Editing a minibinder against a bacterial FHA domain

The target is a bacterial FHA domain-containing protein. The site in question is a stretch of beta strands and neighbouring loops, mixing small nonpolar side chains with charged ones.

Target sequence: MSGQLPTDEPVTQGETTQTHEVAKFLRNYHVALVTLEGPGEGENVPVTRLPFIIGRGNQATMIIDNETISRNHAEIRLSADGRLEVLDKGSSNGSFVNGERVTAALIDDGDQIRFGAARFELALEERPQRVPISV

Starting binder, 82 residues: EEEEEEEEEREERERRYFLRRLRLRYAFRRFRRRQFEEYYERQGGGGDKEEEQYRFLRRNPRKFRRRYRELERELEEEERRQ

Folding the sequences together gives this model.
């Protein structure tokens, strides 16, 4: 099935703590970006890993084929307080949250995020409560 | 274990439902926006466009509700095929 054997060696301590918090967050929340303007308008891009890298380059988690987007434009990550945060990576045309240019900003459900000419809406929803296994 | 498999299946259903609702929300919002833009153009524009849009969207509940359900069915069928 896969053409390459992955290594099972653990990630080092600092990143392991953040990886644990990311896994916990994604188990409790559904996250997606809804494309409002730009390539792929109307499509949902699920966010199933963090950090979630946005850019025109092939290394991005979400590749936006638009010349106003830097190759390594921005990322969405989990802040120390367990909230989603967008971080601009020194982009040429900026990153914007609800119309304001940002270097880093907390984001929440319904916020509009713009990278160059591409505009998205963040969808963040708490996952349904588990039904108890036994009555 | 059985509990682990049931949990994974539930998570998949929840994720599919979430994504379908987002597609539905976007498609419906786009439909309403397009309906208003055609109306606004036909009457020649003018006035406060945002206020006109707010009022327009509240005038046609049956039409919009019908379209919403149509979109919902279409998206469910797409999901079942793929």
């Amino acid at each position: 099935m896969s053409g390459q054997l992955p290594t099972d060696e653990p990630v080092t301590q600092g990143e392991t703590t953040q990886t644990h918090e990311v896994a916990k967050f994604l188990r409790n929340y559904h996250v997606a970006l809804v494309t409002l303007e730009g390539p792929g308008e109307g499509e949902n891009v699920p966010v199933t890993r963090l950090p979630f890298i946005i850019g025109r380059g092939n290394q991005a988690t979400m590749i936006i084929d638009n010349e106003t987007i830097s190759r390594n434009h921005a990322e969405i990550r989990l802040s120390a307080d367990g909230r989603l945060e967008v971080l601009d990576k020194g982009s040429s045309n900026g990153s914007f949250v609800n119309g304001e240019r940002v270097t880093a900003a907390l984001i929440d459900d319904g916020d509009q995020i713009r990278f160059g000419a591409a505009r998205f809406e963040l969808a963040l929803e708490e996952r349904p409560q588990r039904v108890p296994i036994s009555v | 274990e059985e509990e682990e498999e049931e949990e994974e299946e539930r998570e998949e259903r929840e994720r599919r439902y979430f994504l379908r609702r987002l597609r539905l929300r976007y498609a419906f919002r786009r439909f309403r926006r397009r309906q208003f833009e055609e109306y606004y153009e036909r009457q020649g524009g003018g006035g406060d466009k945002e206020e006109e849009q707010y009022r327009f969207l509240r005038r046609n509940p049956r039409k919009f509700r019908r379209r919403y359900r149509e979109l919902e069915r279409e998206l469910e069928e797409e999901e079942r095929r793929q």

Nothing here is measured in a lab: every structure and outcome is a computed prediction. Each step edits the current lead and is compared with it. The first lead is the starting binder, which the model cannot place on the target with confidence.

Q: Does R30P, in the binder's first helix, compromise predicted recognition of the target?

A: Yes. Neither version docks convincingly, so contacts offer no explanation. Proline lacks the backbone NH that a helix uses for hydrogen bonding, and may disrupt the fold.

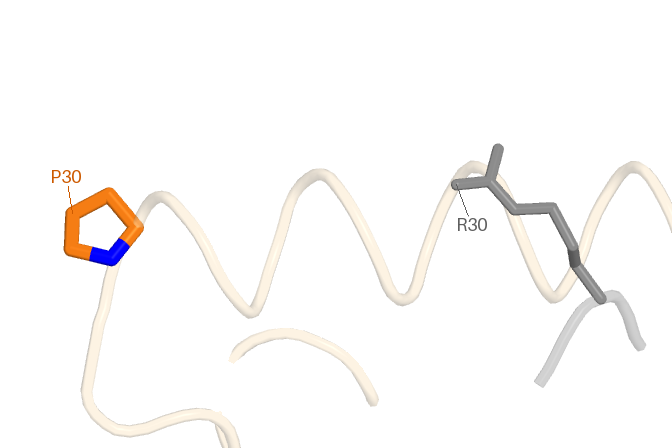
R30P, with the old binder overlaid on the new pose and no target residue near enough to draw, in a scheme of gray for old side chain, orange for new and blue for target. In every panel, a dashed line is a polar contact in that particular model; the discussion ignores those that don't recur across predictions.

Q: Is E11D, also in the first helix, predicted to be better, worse or a tie?

A: Better. A credible pose appears, with binder Asp11 forming a salt bridge to target Arg127. Glutamate carries the same charge, so the shorter side chain presumably positions it more suitably. E11D joins the current lead.

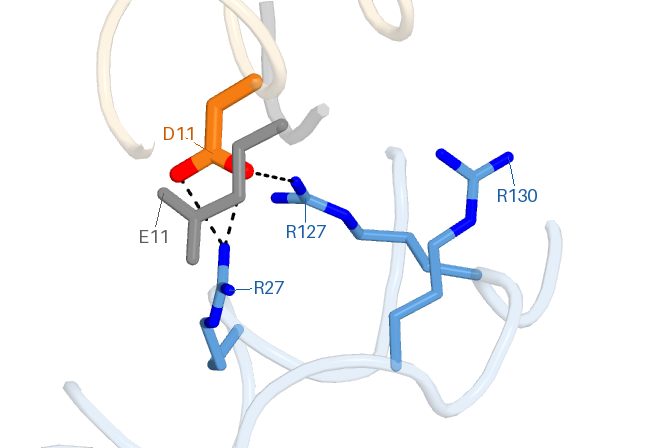
E11D with target Arg27, Arg127 and Arg130.

Q: Would you expect R21E to destabilise the complex?

A: Yes, it is predicted to. Binder Arg21, in the first helix, forms a salt bridge with target Glu125. Glutamate would replace that attraction with repulsion, a plausible reason why the pose becomes uncertain.

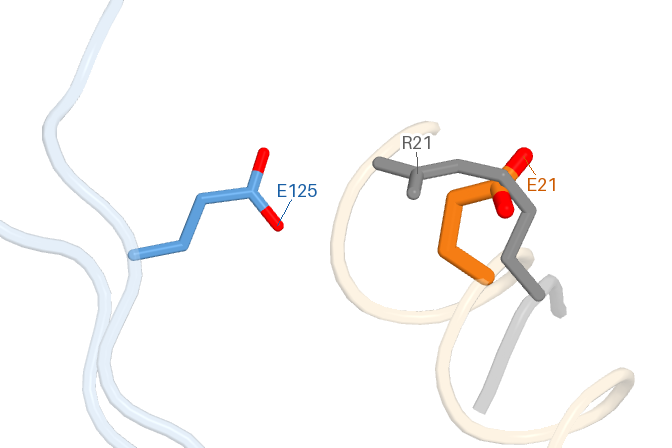
R21E with target Glu125.

Q: Does R10V, early in the first helix, harm modelled recognition?

A: Yes. Binder Arg10 rests against target Arg130 despite their like charges, whereas valine only grazes it. Binder Tyr26 also loses its hydrogen bond to target Glu41. The long side chain's packing may be worth more than the repulsion costs.

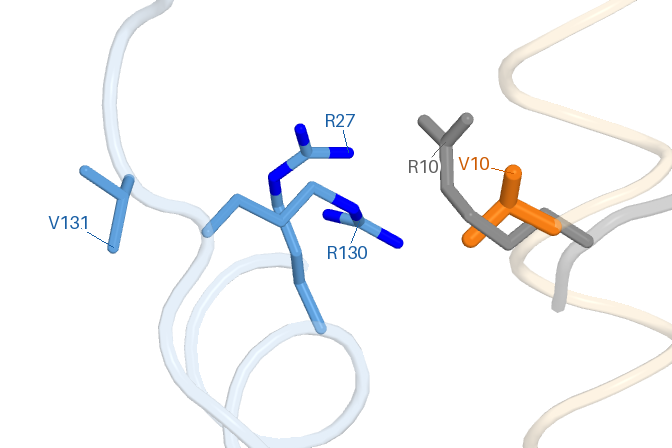
R10V with target Arg27, Arg130 and Val131.

Q: How does R23Q compare in prediction: better, worse or level?

A: Worse. Binder Arg23, midway along the first helix, only brushes target Gly42 and Asn44, yet with glutamine the model loses confidence in the pose. Such faint contacts do not explain the loss.

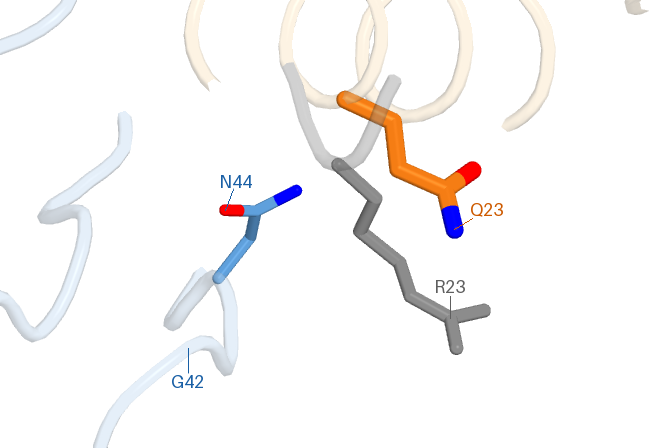
R23Q with target Gly42 and Asn44.

Q: Should we expect L19N to make the complex less stable?

A: Yes, according to the prediction. Binder Leu19, in the first helix, lies against target Asn44 and shares a backbone hydrogen bond with it. With asparagine, no reliable pose remains, perhaps because it is more polar and forms helices less readily.

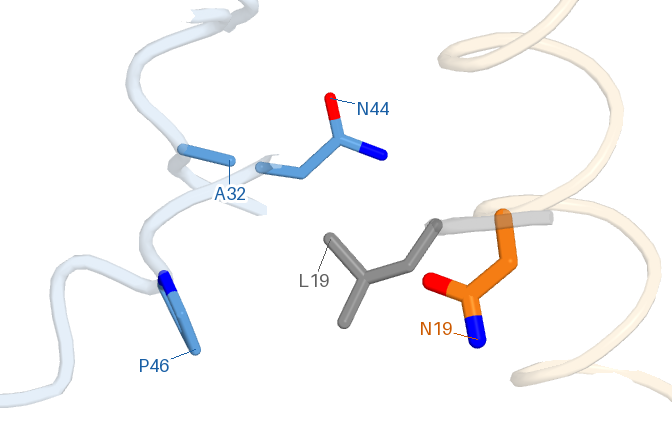
L19N with target Ala32, Asn44 and Pro46.

Q: Is predicted recognition compromised by F18L?

A: Yes, severely. From the first helix, binder Phe18 covers target His30, Val31, Ala32, Ala123 and Glu125. Leucine is also hydrophobic, but the docking becomes uncertain, suggesting that this patch needs a broad, flat ring.

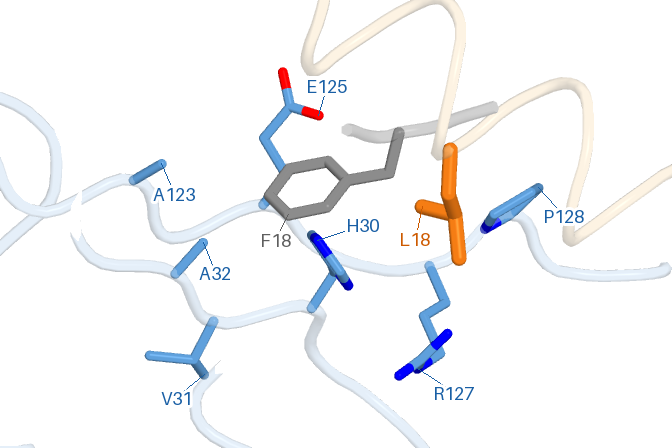
F18L with target His30, Val31, Ala32, Ala123 and Glu125.

Q: Better, worse or a tie: what is the computed verdict on R23E?

A: Much worse, with no dependable pose. Binder Arg23's light touch on target Gly42 and Asn44 again explains little. Since neutral glutamine hurts and negative glutamate hurts more, charge may matter here, possibly through target acids such as Glu41.

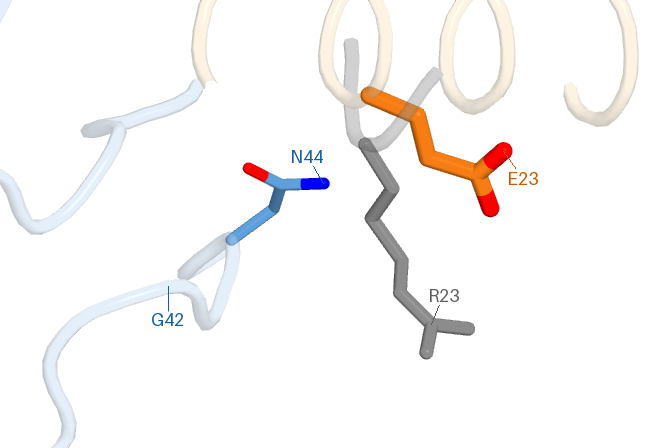
R23E with target Gly42 and Asn44.

Q: Would you expect D11N to loosen the complex?

A: Yes, the model predicts so. Binder Asp11's salt bridge with target Arg127 becomes a hydrogen bond from neutral asparagine. Taken with the earlier glutamate, this suggests that both short reach and negative charge help.

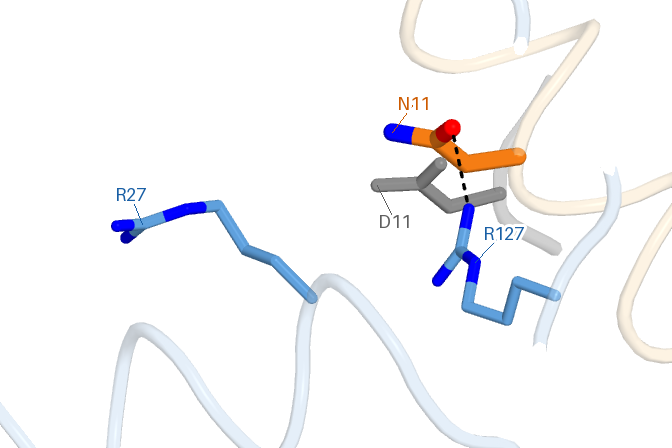
D11N with target Arg27 and Arg127.

Q: Does Y26A impair recognition in the model?

A: Yes, greatly. Binder Tyr26, in the first helix, sits against target Leu36 and Gly42 and hydrogen-bonds to Glu41. Alanine has neither ring nor hydroxyl, and a trustworthy pose is lost. Glycine's lack of a side chain probably leaves room that the ring fills.

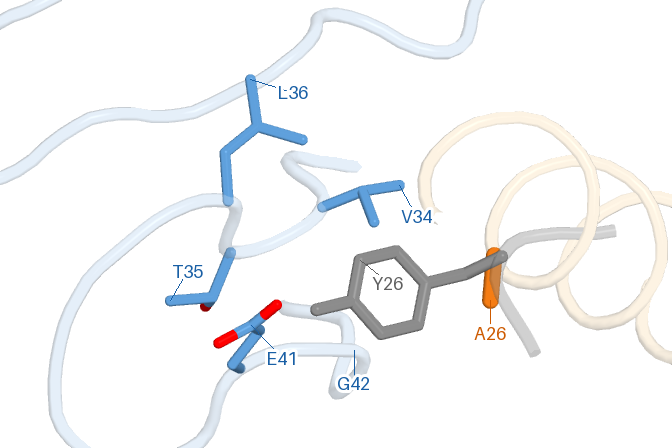
Y26A with target Leu36, Glu41 and Gly42.

Q: Which predicted label fits Y26K: better, worse or tie?

A: Worse, by a wide margin. Lysine could in principle pair with target Glu41, but the binder again fails to settle. A flexible, charged chain seems no substitute for tyrosine's ring over target Leu36 and Gly42.

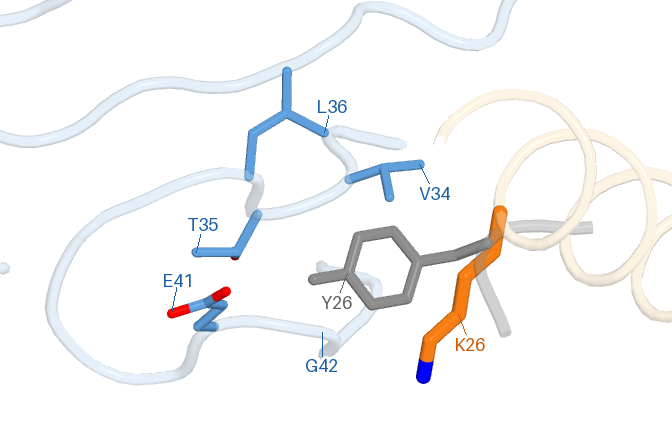
Y26K with target Leu36, Glu41 and Gly42.

Q: Is R29Y, further along the first helix, likely to destabilise the complex?

A: No, it is predicted to stabilise it greatly. Binder Arg29 forms a salt bridge with target Glu121; tyrosine instead nestles against Leu36, Glu37 and Arg119 and hydrogen-bonds to Glu37. A ring with a polar tip suits such a mixed surface.

The pose also shifts. Binder Leu22 gains contact with target Ala32, while binder Arg25 meets target Val34 and forms a salt bridge with Asp109. Binder Asp11 parts from target Arg127, and binder Leu19 from target Asn44. The gain may therefore reflect the whole new seating. R29Y is carried forward.

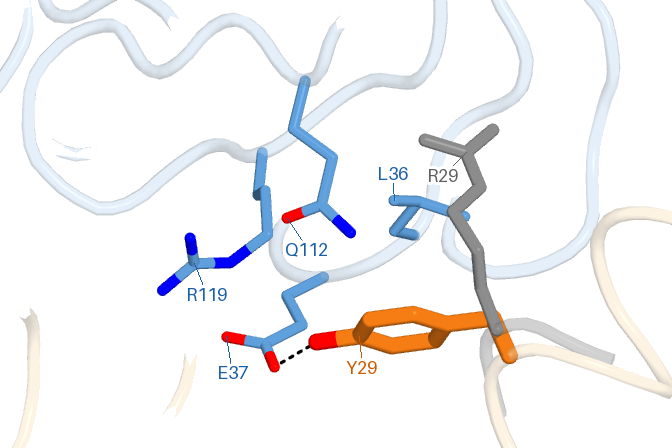
R29Y with target Leu36, Glu37, Gln112 and Arg119, the old binder overlaid on the new pose.

Q: Does L22A, in the first helix, weaken predicted recognition?

A: Yes. Binder Leu22 fits against target Ala32, Val34 and Asn44, whereas alanine scarcely reaches the latter two. Binder Leu19 regains its backbone hydrogen bond to target Asn44 and binder Glu50 meets target Gly99, but these apparently cannot repay the lost hydrophobic packing.

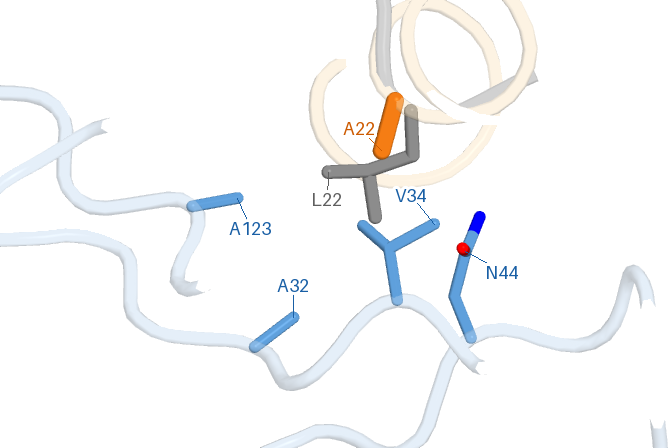
L22A with target Ala32, Val34, Asn44 and Ala123.

Q: Is Y54F, in the second helix, modelled as better, worse or a tie?

A: About a tie. Phenylalanine gives up binder Tyr54's hydrogen bond to target Asn98 but still leans on Asn98 and Gln112. The hydroxyl seems dispensable here. The current lead keeps tyrosine.

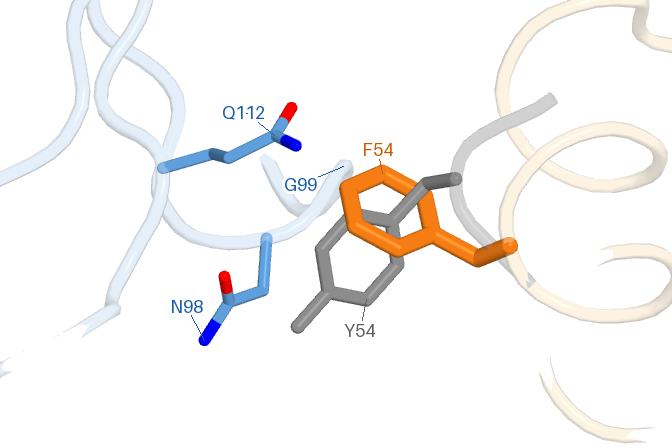
Y54F with target Asn98, Gly99 and Gln112.

Q: Would you expect a less stable complex from F18E?

A: Yes, far less stable in prediction. Binder Phe18 now lies over target His30, Ala32, Ala123 and Glu125, and with glutamate no convincing pose is found. As with leucine, losing the ring probably matters, and here a negative charge would also approach Glu125.

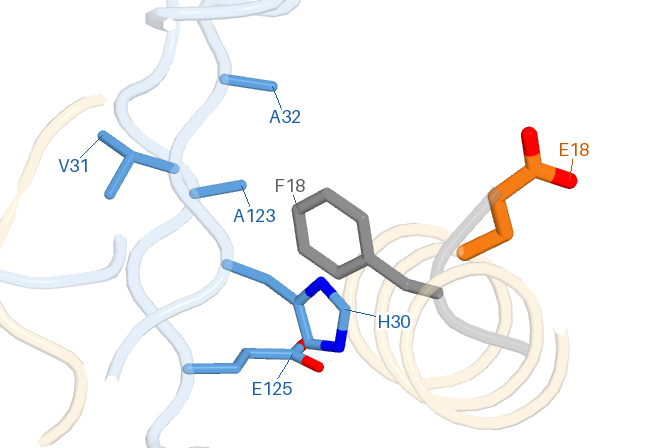
F18E with target His30, Ala32, Ala123 and Glu125, the variant overlaid on the earlier design's pose.

Q: Does R15E, in the first helix, compromise computed recognition?

A: No, it is essentially unaffected. Binder Arg15 has no consistent partner on the target, and glutamate just skims target His30. Reversing the charge likely matters little at so peripheral a position. The edit is not kept.

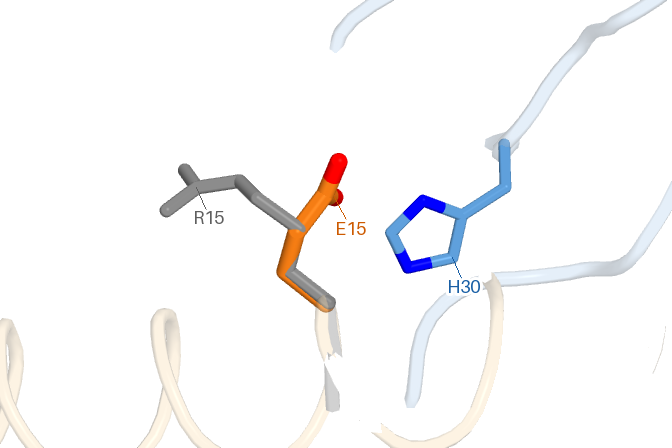
R15E with target His30.

Q: Where does the prediction put Q53Y, in the second helix: ahead, behind or level?

A: Ahead. Binder Gln53 makes only glancing contact with target Glu37 and Arg119, whereas tyrosine hydrogen-bonds to target Gln112. Its longer, rigid side chain may secure this helix, even though binder Arg33 moves near the like charge of target Arg119. Q53Y enters the current lead.

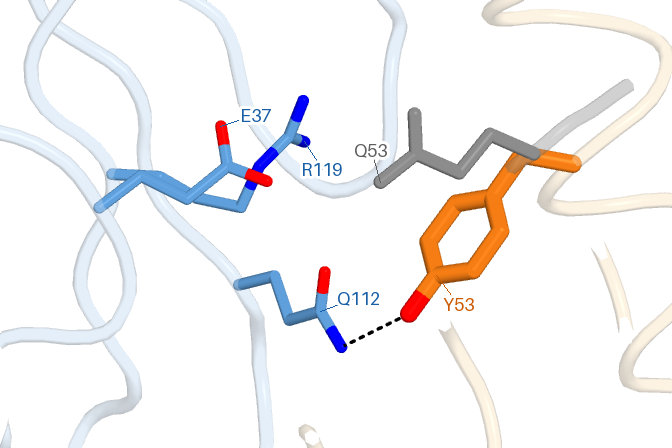
Q53Y with target Glu37, Gln112 and Arg119.

Q: With Tyr53 now in the binder, would you expect L22A to destabilise the complex?

A: Yes, it is again predicted to. Leucine's snug fit against target Ala32, Val34 and Asn44 gives way to faint contact with Val34, Asn44 and Ala123. Binder Phe18 picks up target Val31 and binder Leu19 recovers its backbone hydrogen bond to target Asn44, but the missing bulk seems to count for more.

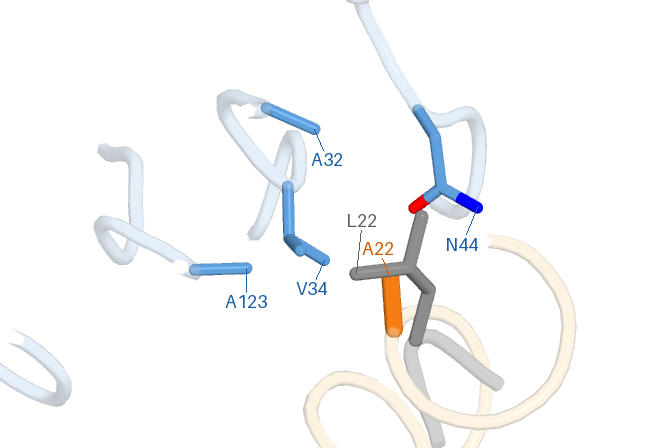
L22A in the Tyr53 binder, with target Ala32, Val34, Asn44 and Ala123.

The best design overall carries E11D/R29Y/Q53Y. It is predicted to be far better than the start, with a confidently modelled interface.

Final binder: EEEEEEEEERDERERRYFLRRLRLRYAFYRFRRRQFEEYYERQGGGGDKEEEYYRFLRRNPRKFRRRYRELERELEEEERRQ

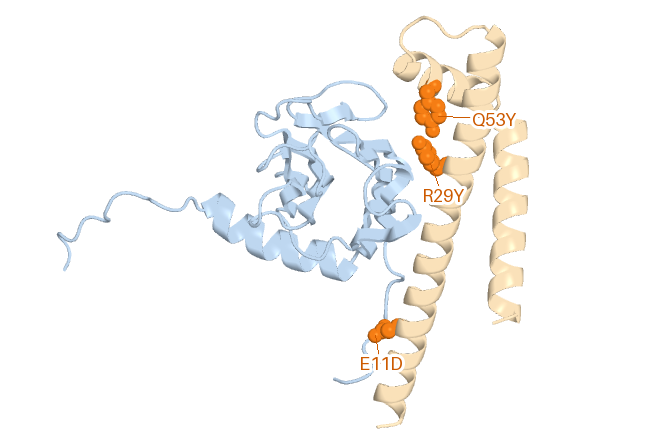
The final complex, with the target pale blue, the binder pale orange and the side chains that differ from the start as orange spheres.

So what does this target want? The predictions favor a helix that lays large side chains across its strands. On the binder, that means phenylalanine at 18 over target His30, Ala32 and Ala123, leucine at 22 on Ala32 and Val34, and tyrosines at 26 and 29 that flank Leu36 and hydrogen-bond to Glu41 and Glu37 respectively. In the second helix, tyrosine at 53 reaches target Gln112, and either aromatic tested serves at 54.

Around that core, the predictions favor complementary charges: binder Arg21 with target Glu125, and binder Asp11 with a loop arginine, which is Arg130 in the final pose. Binder Arg25 pairs with target Asp109, Glu121 and Glu125, and binder Glu50 with target Arg114 and Arg119, though neither position is tested by an edit.

The predictions argue against shrinking binder residues 18, 22 or 26, putting charge at 18 or 26, and placing acids at 21 or 23. Judged before the pose shift, they also favor keeping binder Arg10, Leu19 and Arg23, and leaving proline out of the first helix.